The surface our nanobody covers is a helix, the loop that follows it and a short second helix, with neighbouring residues around the rim. It belongs to COY37_10660, a UPF0235 protein from Actinomycetota.

Here is the target, possibly one domain of that protein: MYASPYSNGTLLNVWIQPRASRTIIVGVHGDSIKIAVKSPPVEGKANEECIELLSHILGLPKRQLAIKSGHQGRHKTIYIEGMTPEKIVAGLEGAMKGM

And here is our starting nanobody: EVQLVESGGGLVQAGDSLRLSCTASGRTIYIATMAWFRQAPGKEREFVSVIYLGNGSTDYADSVRGRFSISADSAKNTVYLQMNSLKPEDTAVYYCAVELRYLFDGPGPPEGYAHWGQGTQVTVSS

In silico complex, binder last:
Amino acid sequence: MYASPYSNGTLLNVWIQPRASRTIIVGVHGDSIKIAVKSPPVEGKANEECIELLSHILGLPKRQLAIKSGHQGRHKTIYIEGMTPEKIVAGLEGAMKGM
Amino acid sequence: EVQLVESGGGLVQAGDSLRLSCTASGRTIYIATMAWFRQAPGKEREFVSVIYLGNGSTDYADSVRGRFSISADSAKNTVYLQMNSLKPEDTAVYYCAVELRYLFDGPGPPEGYAHWGQGTQVTVSS
């Protein structure tokens, strides 16, 4: 399961695929959600694109999302404040199934 | 698409209150945020307030913080702006705007506000 309760929110397991042609949620990848980003795998840019995509999909301000671990790796854990795992899963599944 | 209709504007005196409404219709399930902007004559459109529909978080411009309050009624697809302690400086056309959710088949994350209402005039006399 790629989303789990943590503190006053949710930890989201993410796998980042850089240098993609589009910035999108690709689908479930093991116990992570796979997200493609256009940015090269340079520190900060891929993270910013991922946060911006998730913020937009979930309808949250960017300040409520933060990289909890994996800042320099492709596998990341993102803390999302103020939203339950169930709501996050529903929002992400909606984004994927709108395909 | 999404269509936005603002209402509730009018002429009031300084110190009065006014409540604006913005009702969305159409593909409303794709709305991620709803916001109010305003434009005074001869000035650029400026941010007033926003509500994030994912969890109800809100933000305000410093000039209105503490006086204005944004809220939403999801069942009615409506956002409200309660404006208290109005000042002549609040005189402007107030616009409702929305950001849409990113969809997989779209061109990627949209930048800024995709849809705007026609505006409602608020005039505050001294």

Every structure and outcome is computed, with no experimental confirmation. Numbering runs sequentially along each chain, without an antibody scheme.

At the outset, the binder's CDR2 loop covers target residues Gly59 to Gln64, while CDR3 lies around target His56. All mutations are in the binder, and we compare each variant with the working design, the best so far.

## Variant 1: CDR3

If we change arginine 101 to isoleucine, aspartate 105 to asparagine and glycine 106 to glutamate, the target is predicted to find the binder a looser partner. Arg101 hydrogen-bonds to the backbone of target Ile57, which an isoleucine side chain cannot do. That may contribute, but the variant has no reliable pose to inspect.

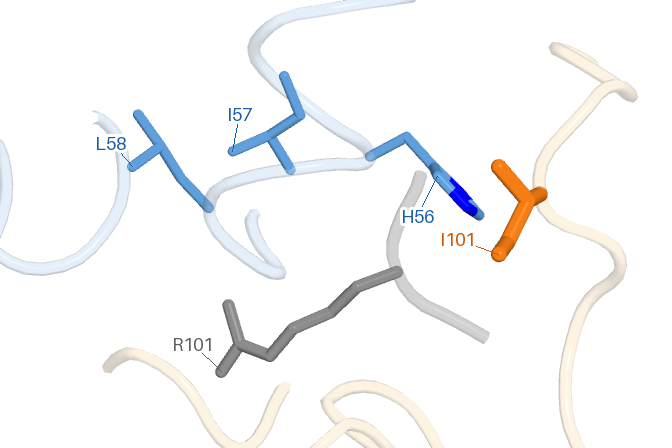
Arginine 101 to isoleucine by target His56, Ile57 and Leu58, with the old side chain gray, the new orange and the target blue. These views use one predicted model apiece and draw its polar contacts as dashes; a bond that most other predictions lack is treated as absent in the text.

## Variant 2: Position 57

Once we mutate serine 57 to isoleucine, predicted binding weakens. Ser57, in CDR2, rests against target Pro61 and hydrogen-bonds to target Gln64. No dependable pose emerges, perhaps because isoleucine adds bulk and lacks the hydroxyl.

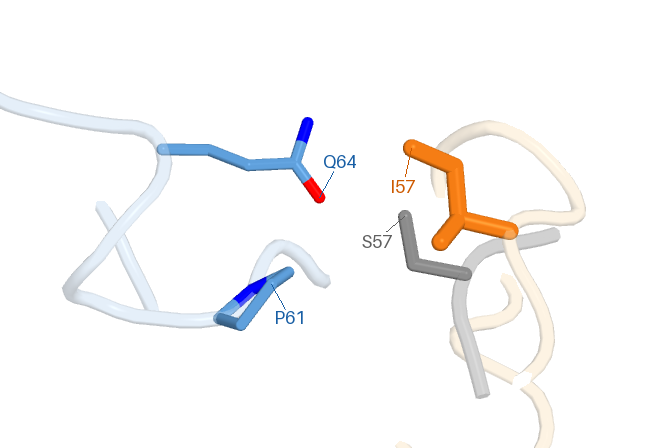
Serine 57 to isoleucine, beside target Pro61 and Gln64.

## Variant 3: CDR2 and CDR3

With asparagine 55 to proline, serine 57 to arginine and leucine 100 to tryptophan, modelled binding is worse. Asn55 hydrogen-bonds to the target's Gln64 and Gly82 backbone, and Leu100's backbone to target His56. Proline lacks asparagine's polar group, but with three changes and an uncertain pose, we cannot assign blame.

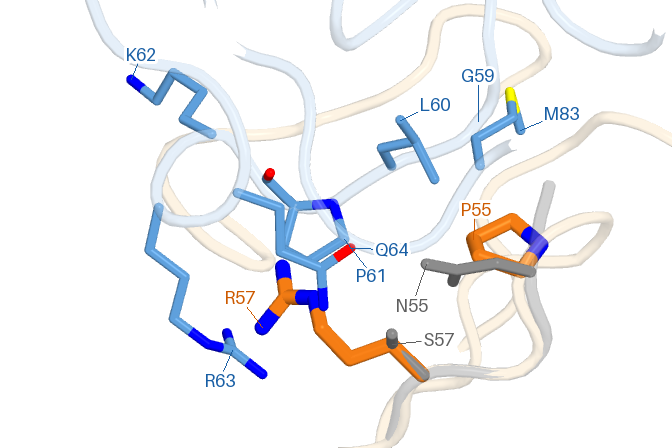
Asparagine 55 to proline and serine 57 to arginine, overlaid near target Leu60, Pro61 and Gln64.

## Variant 4: Position 57

Against the working design, serine 57 to histidine likely loses on predicted binding. The binder cannot be placed reliably. Since histidine can form hydrogen bonds, polarity alone seems insufficient beside target Gln64.

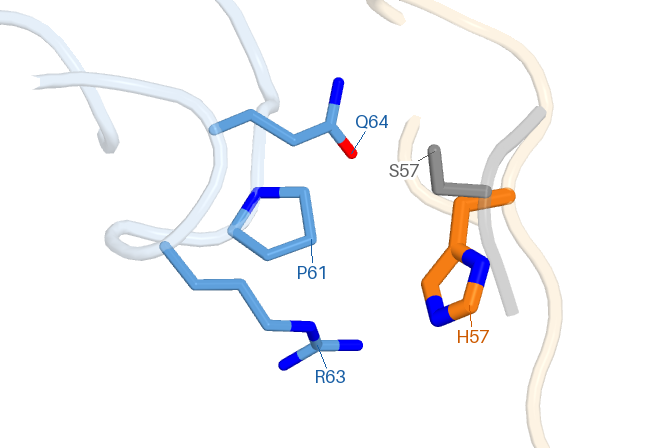
Serine 57 to histidine, near target Pro61, Arg63 and Gln64.

## Variant 5: Position 57

If we change serine 57 to leucine, we expect a looser partner for the target. Again, no trustworthy pose appears. Every replacement here is larger than serine, suggesting limited room against target Pro61.

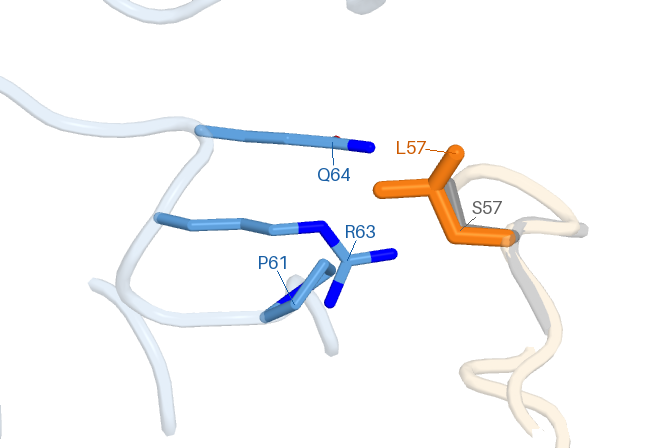
Serine 57 to leucine, overlaid by target Pro61, Arg63 and Gln64.

## Variant 6: CDR1 and CDR3

Once we introduce alanine 32 to threonine, proline 107 to leucine and proline 109 to arginine, the nanobody becomes a tighter binder in the prediction. Ala32, in CDR1, only grazes the target, whereas threonine hydrogen-bonds to the backbone of target His56. Binder Arg101 also gains a backbone hydrogen bond to that histidine. Neither Leu107 nor Arg109 holds a contact, and Pro109's packing against target Thr23 disappears. The added bonds may explain the gain, and we carry all three mutations forward.

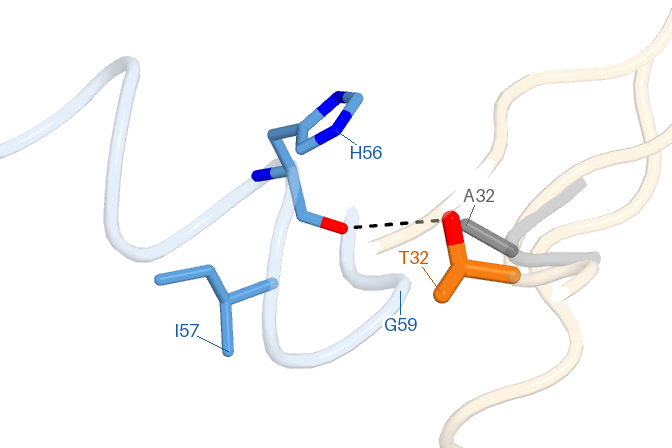
Alanine 32 to threonine, beside target His56, Ile57 and Gly59.

## Variant 7: CDR1 and CDR3

With tyrosine 30 to glutamine, threonine 32 to alanine and phenylalanine 104 to arginine, computed binding is better. Yet Thr32's hydrogen bond goes, as does Phe104's packing against target Thr23, Glu52, Leu53 and His56. Neither Gln30 nor Arg104 makes a lasting contact. The binder shifts, and its Arg101 trades the bond with target His56 for one to the backbone of target Leu58. These contacts don't readily explain the gain, but this becomes our working design.

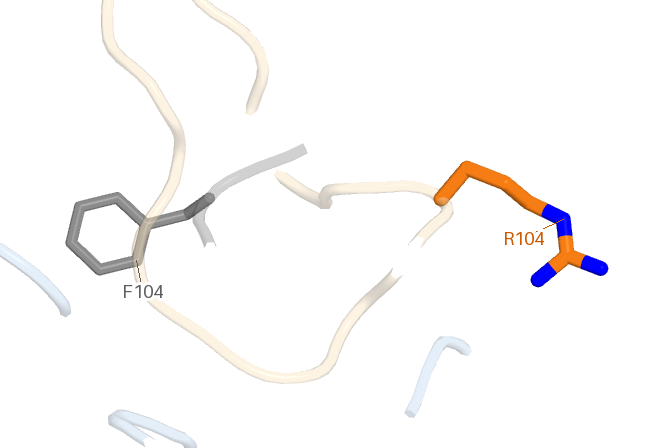
Phenylalanine 104 to arginine, with no target residue close enough to draw.

## Variant 8: CDR3

Against the working design, the combination of glutamate 99 to serine, arginine 109 to asparagine and proline 110 to alanine likely loses heavily on predicted binding. Glu99 and Pro110 both lie against target His56, with Glu99 also hydrogen-bonding to it, while Arg109 just brushes target Thr23. Smaller side chains may uncover the histidine, though the new pose is unresolved.

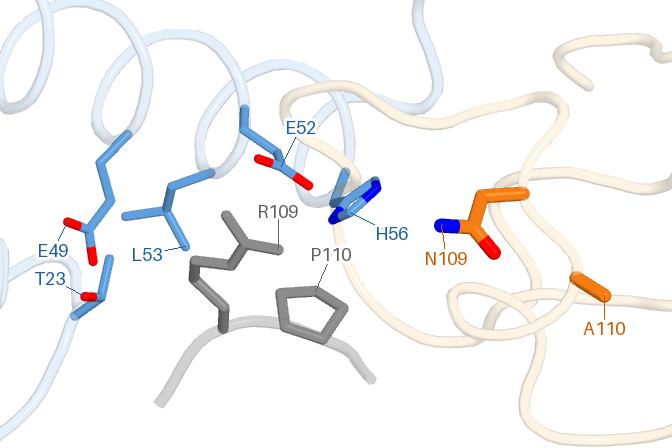
Arginine 109 to asparagine and proline 110 to alanine, overlaid near target Thr23, Glu52 and His56.

## Variant 9: CDR2 and CDR3

If we change asparagine 55 to aspartate, aspartate 105 to glycine and leucine 107 to proline, the target gets a far looser predicted partner. Of the original residues, only Asn55 engages substantially. Aspartate cannot donate its hydrogen bond to the backbone of target Gly82, a plausible cause, although no credible pose remains and the CDR3 changes may also matter.

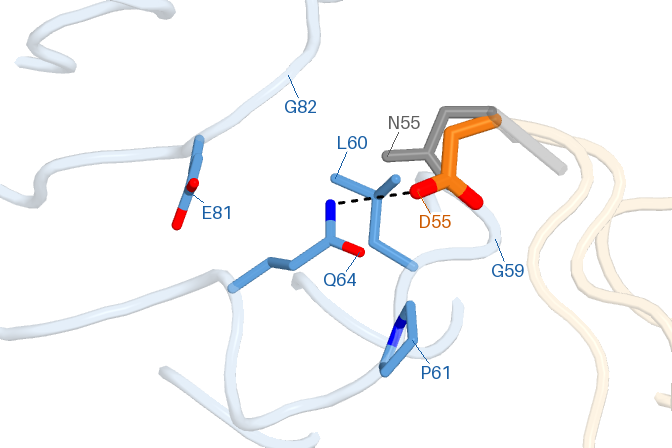
Asparagine 55 to aspartate, among target Leu60, Gln64 and Gly82.

## Variant 10: All three loops

Once we introduce alanine 32 to leucine, tyrosine 52 to glutamate and arginine 101 to lysine, modelled binding becomes far weaker. Tyr52 spreads over target Gly59, Leu60 and Pro61, a largely nonpolar patch that probably suits a ring better than a charge. Lysine may also miss Arg101's two bonds to the target backbone, and leucine may crowd target His56. Without a reliable pose, these remain guesses.

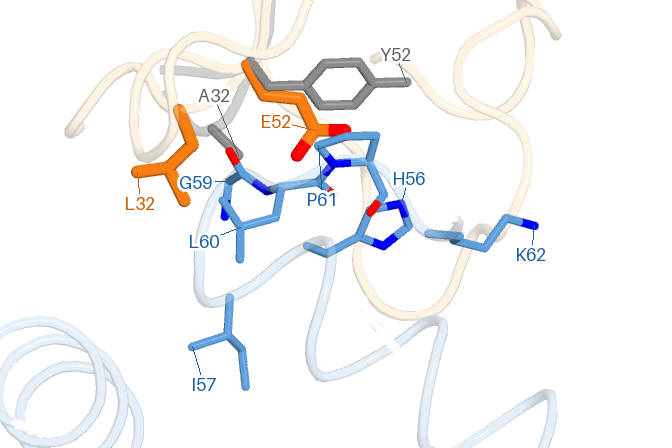
Tyrosine 52 to glutamate and alanine 32 to leucine, overlaid by target His56, Gly59 and Pro61.

## Variant 11: CDR2 and CDR3

With leucine 53 to isoleucine, arginine 101 to glutamate and leucine 107 to phenylalanine, predicted binding is far worse. Both binder leucines only skim the target, so suspicion falls on the charge reversal. The backbone oxygens of target Ile57 and Leu58, at a helix end, should welcome arginine and repel glutamate. The variant's placement is uncertain.

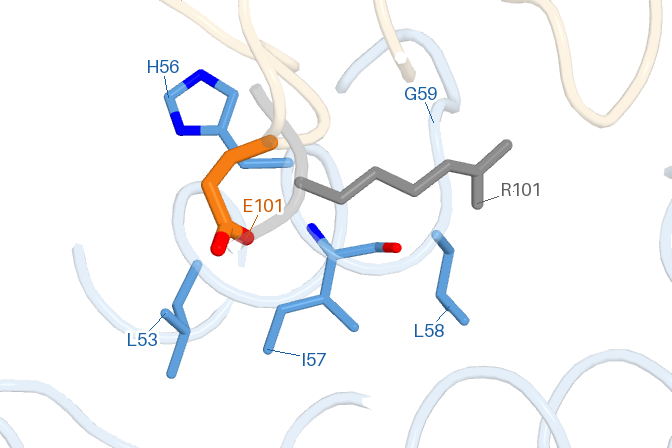
Arginine 101 to glutamate, overlaid beside target Ile57 and Leu58.

## Variant 12: CDR3

Against the working design, changing aspartate 105 to glycine, leucine 107 to proline and arginine 109 to serine likely loses by a wide margin on computed binding. These positions hardly meet the target before or after. Yet the binder moves, its Arg101 loses both bonds to the target backbone, and its Tyr102 leaves target Gly94. The mutations may act through loop shape.

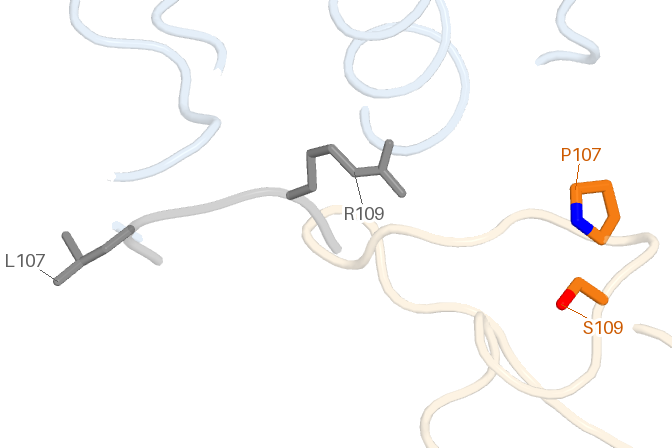
Leucine 107 to proline and arginine 109 to serine, with no target residue nearby.

## Variant 13: Position 109

If we mutate arginine 109 to lysine, the target is expected to find the binder a tighter partner. Where arginine merely brushes target Thr23, lysine lies against target Glu52 and forms a salt bridge with it. Both are positive, so geometry probably makes the difference. Binder Glu99 loses its packing against target His56, and binder Arg101 its bond to target Leu58, but the gain apparently outweighs both. We keep Lys109.

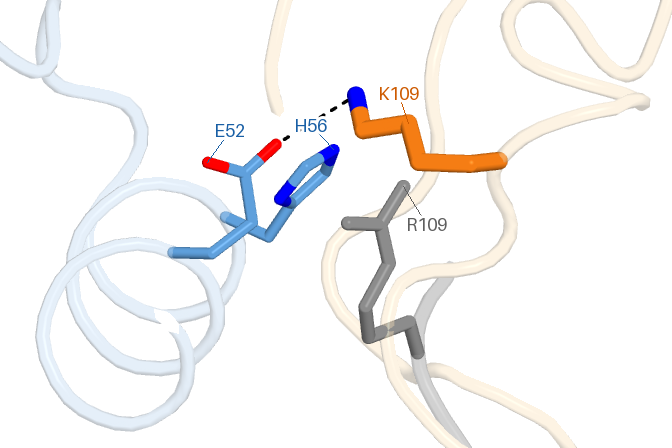
Arginine 109 to lysine, near target Glu52 and His56.

## Variant 14: CDR2 and CDR3

Once we introduce asparagine 55 to aspartate, aspartate 105 to glycine and glycine 108 to arginine, the nanobody is predicted to bind far more weakly. Asp105 only grazes target Arg22, and Gly108 has no regular partner. That points toward Asn55, though there is no convincing pose to check.

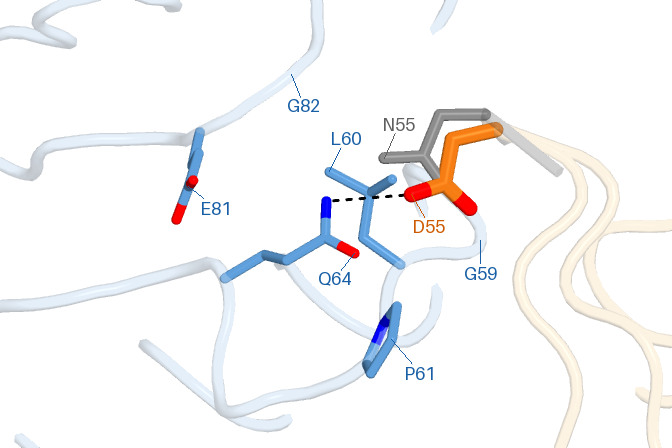
Asparagine 55 to aspartate, by target Gln64, Glu81 and Gly82.

## Variant 15: Position 55

With asparagine 55 to aspartate alone, modelled binding is far worse. The binder finds no dependable placement, so this mutation suffices to do the damage. Shape hardly changes, but a hydrogen-bond donor becomes a negative charge, probably unwelcome near the target's Gly82 backbone oxygen and Glu81.

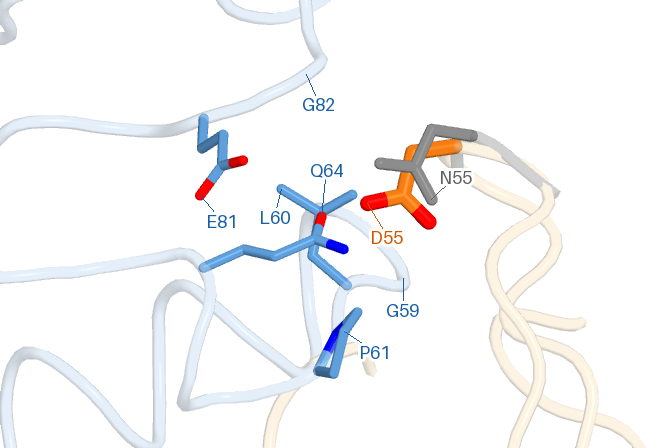
Asparagine 55 to aspartate, overlaid near target Leu60, Glu81 and Gly82.

## Variant 16: All three loops

Against the working design, changing glutamine 30 to lysine, asparagine 55 to aspartate and glutamate 99 to proline likely loses on predicted binding. Asp55 still touches target Leu60 but lacks both hydrogen bonds, while Lys30 and Pro99 offer little contact. The binder shifts, gaining contacts with target Leu58, His56 and Arg22. Those apparently cannot offset its further losses: Ser57's bond to target Gln64, Asp59's salt bridge to target Arg63 and Arg101's bond to target Ile57.

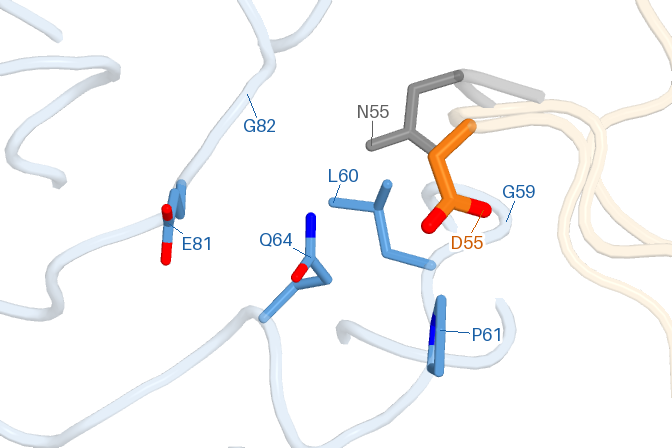
Asparagine 55 to aspartate, beside target Leu60, Pro61 and Gln64.

## Variant 17: CDR3

If we change glutamate 99 to proline, aspartate 105 to glycine and lysine 109 to arginine, the prediction is a looser partner. The salt bridge to target Glu52 disappears and the pose moves. CDR1 gains contacts, but CDR2, though unmutated, loses bonds to target Gly82, Gln64 and Arg63. Changes in one loop can apparently unsettle another.

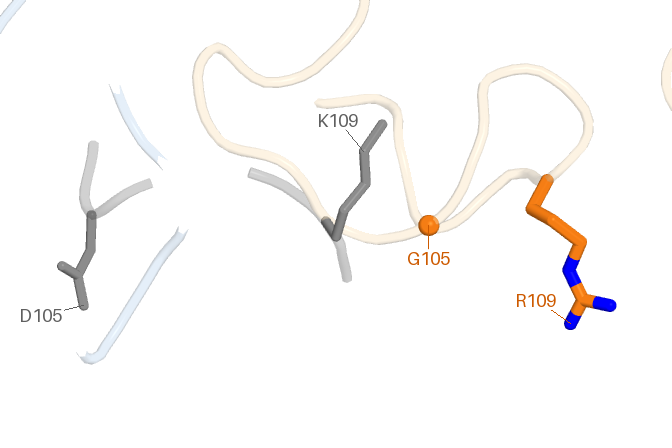
Aspartate 105 to glycine and lysine 109 to arginine, with no target residue in range.

## What this target wants

Our best design is variant 13, predicted to bind far better than the start, with a confidently modelled interface. It carries tyrosine 30 to glutamine, phenylalanine 104 to arginine, proline 107 to leucine and proline 109 to lysine.

Here is its sequence: EVQLVESGGGLVQAGDSLRLSCTASGRTIQIATMAWFRQAPGKEREFVSVIYLGNGSTDYADSVRGRFSISADSAKNTVYLQMNSLKPEDTAVYYCAVELRYLRDGLGKPEGYAHWGQGTQVTVSS

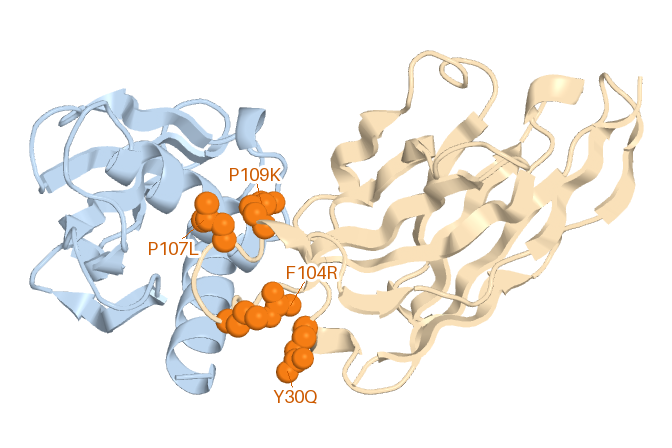
The final complex, with the target pale blue, the binder pale orange and side chains that differ from the start as orange spheres.

The predictions favor an intact CDR2: aromatic Tyr52 over target Gly59 to Pro61, Gly54 bonding through its backbone to target Gly59 and Lys87, Asn55's neutral amide by target Gln64 and Gly82, small, polar Ser57, and acidic Asp59 opposite target Arg63. In CDR3, they favor Arg101 at the backbone of target Ile57, and Lys109 against target Glu52.

They disfavor aspartate at binder position 55 and bulk at 57. Less certainly, because those mutations come in groups, they also argue against acids at 52 and 101, replacing Glu99, and putting glycine at 105 or proline at 107.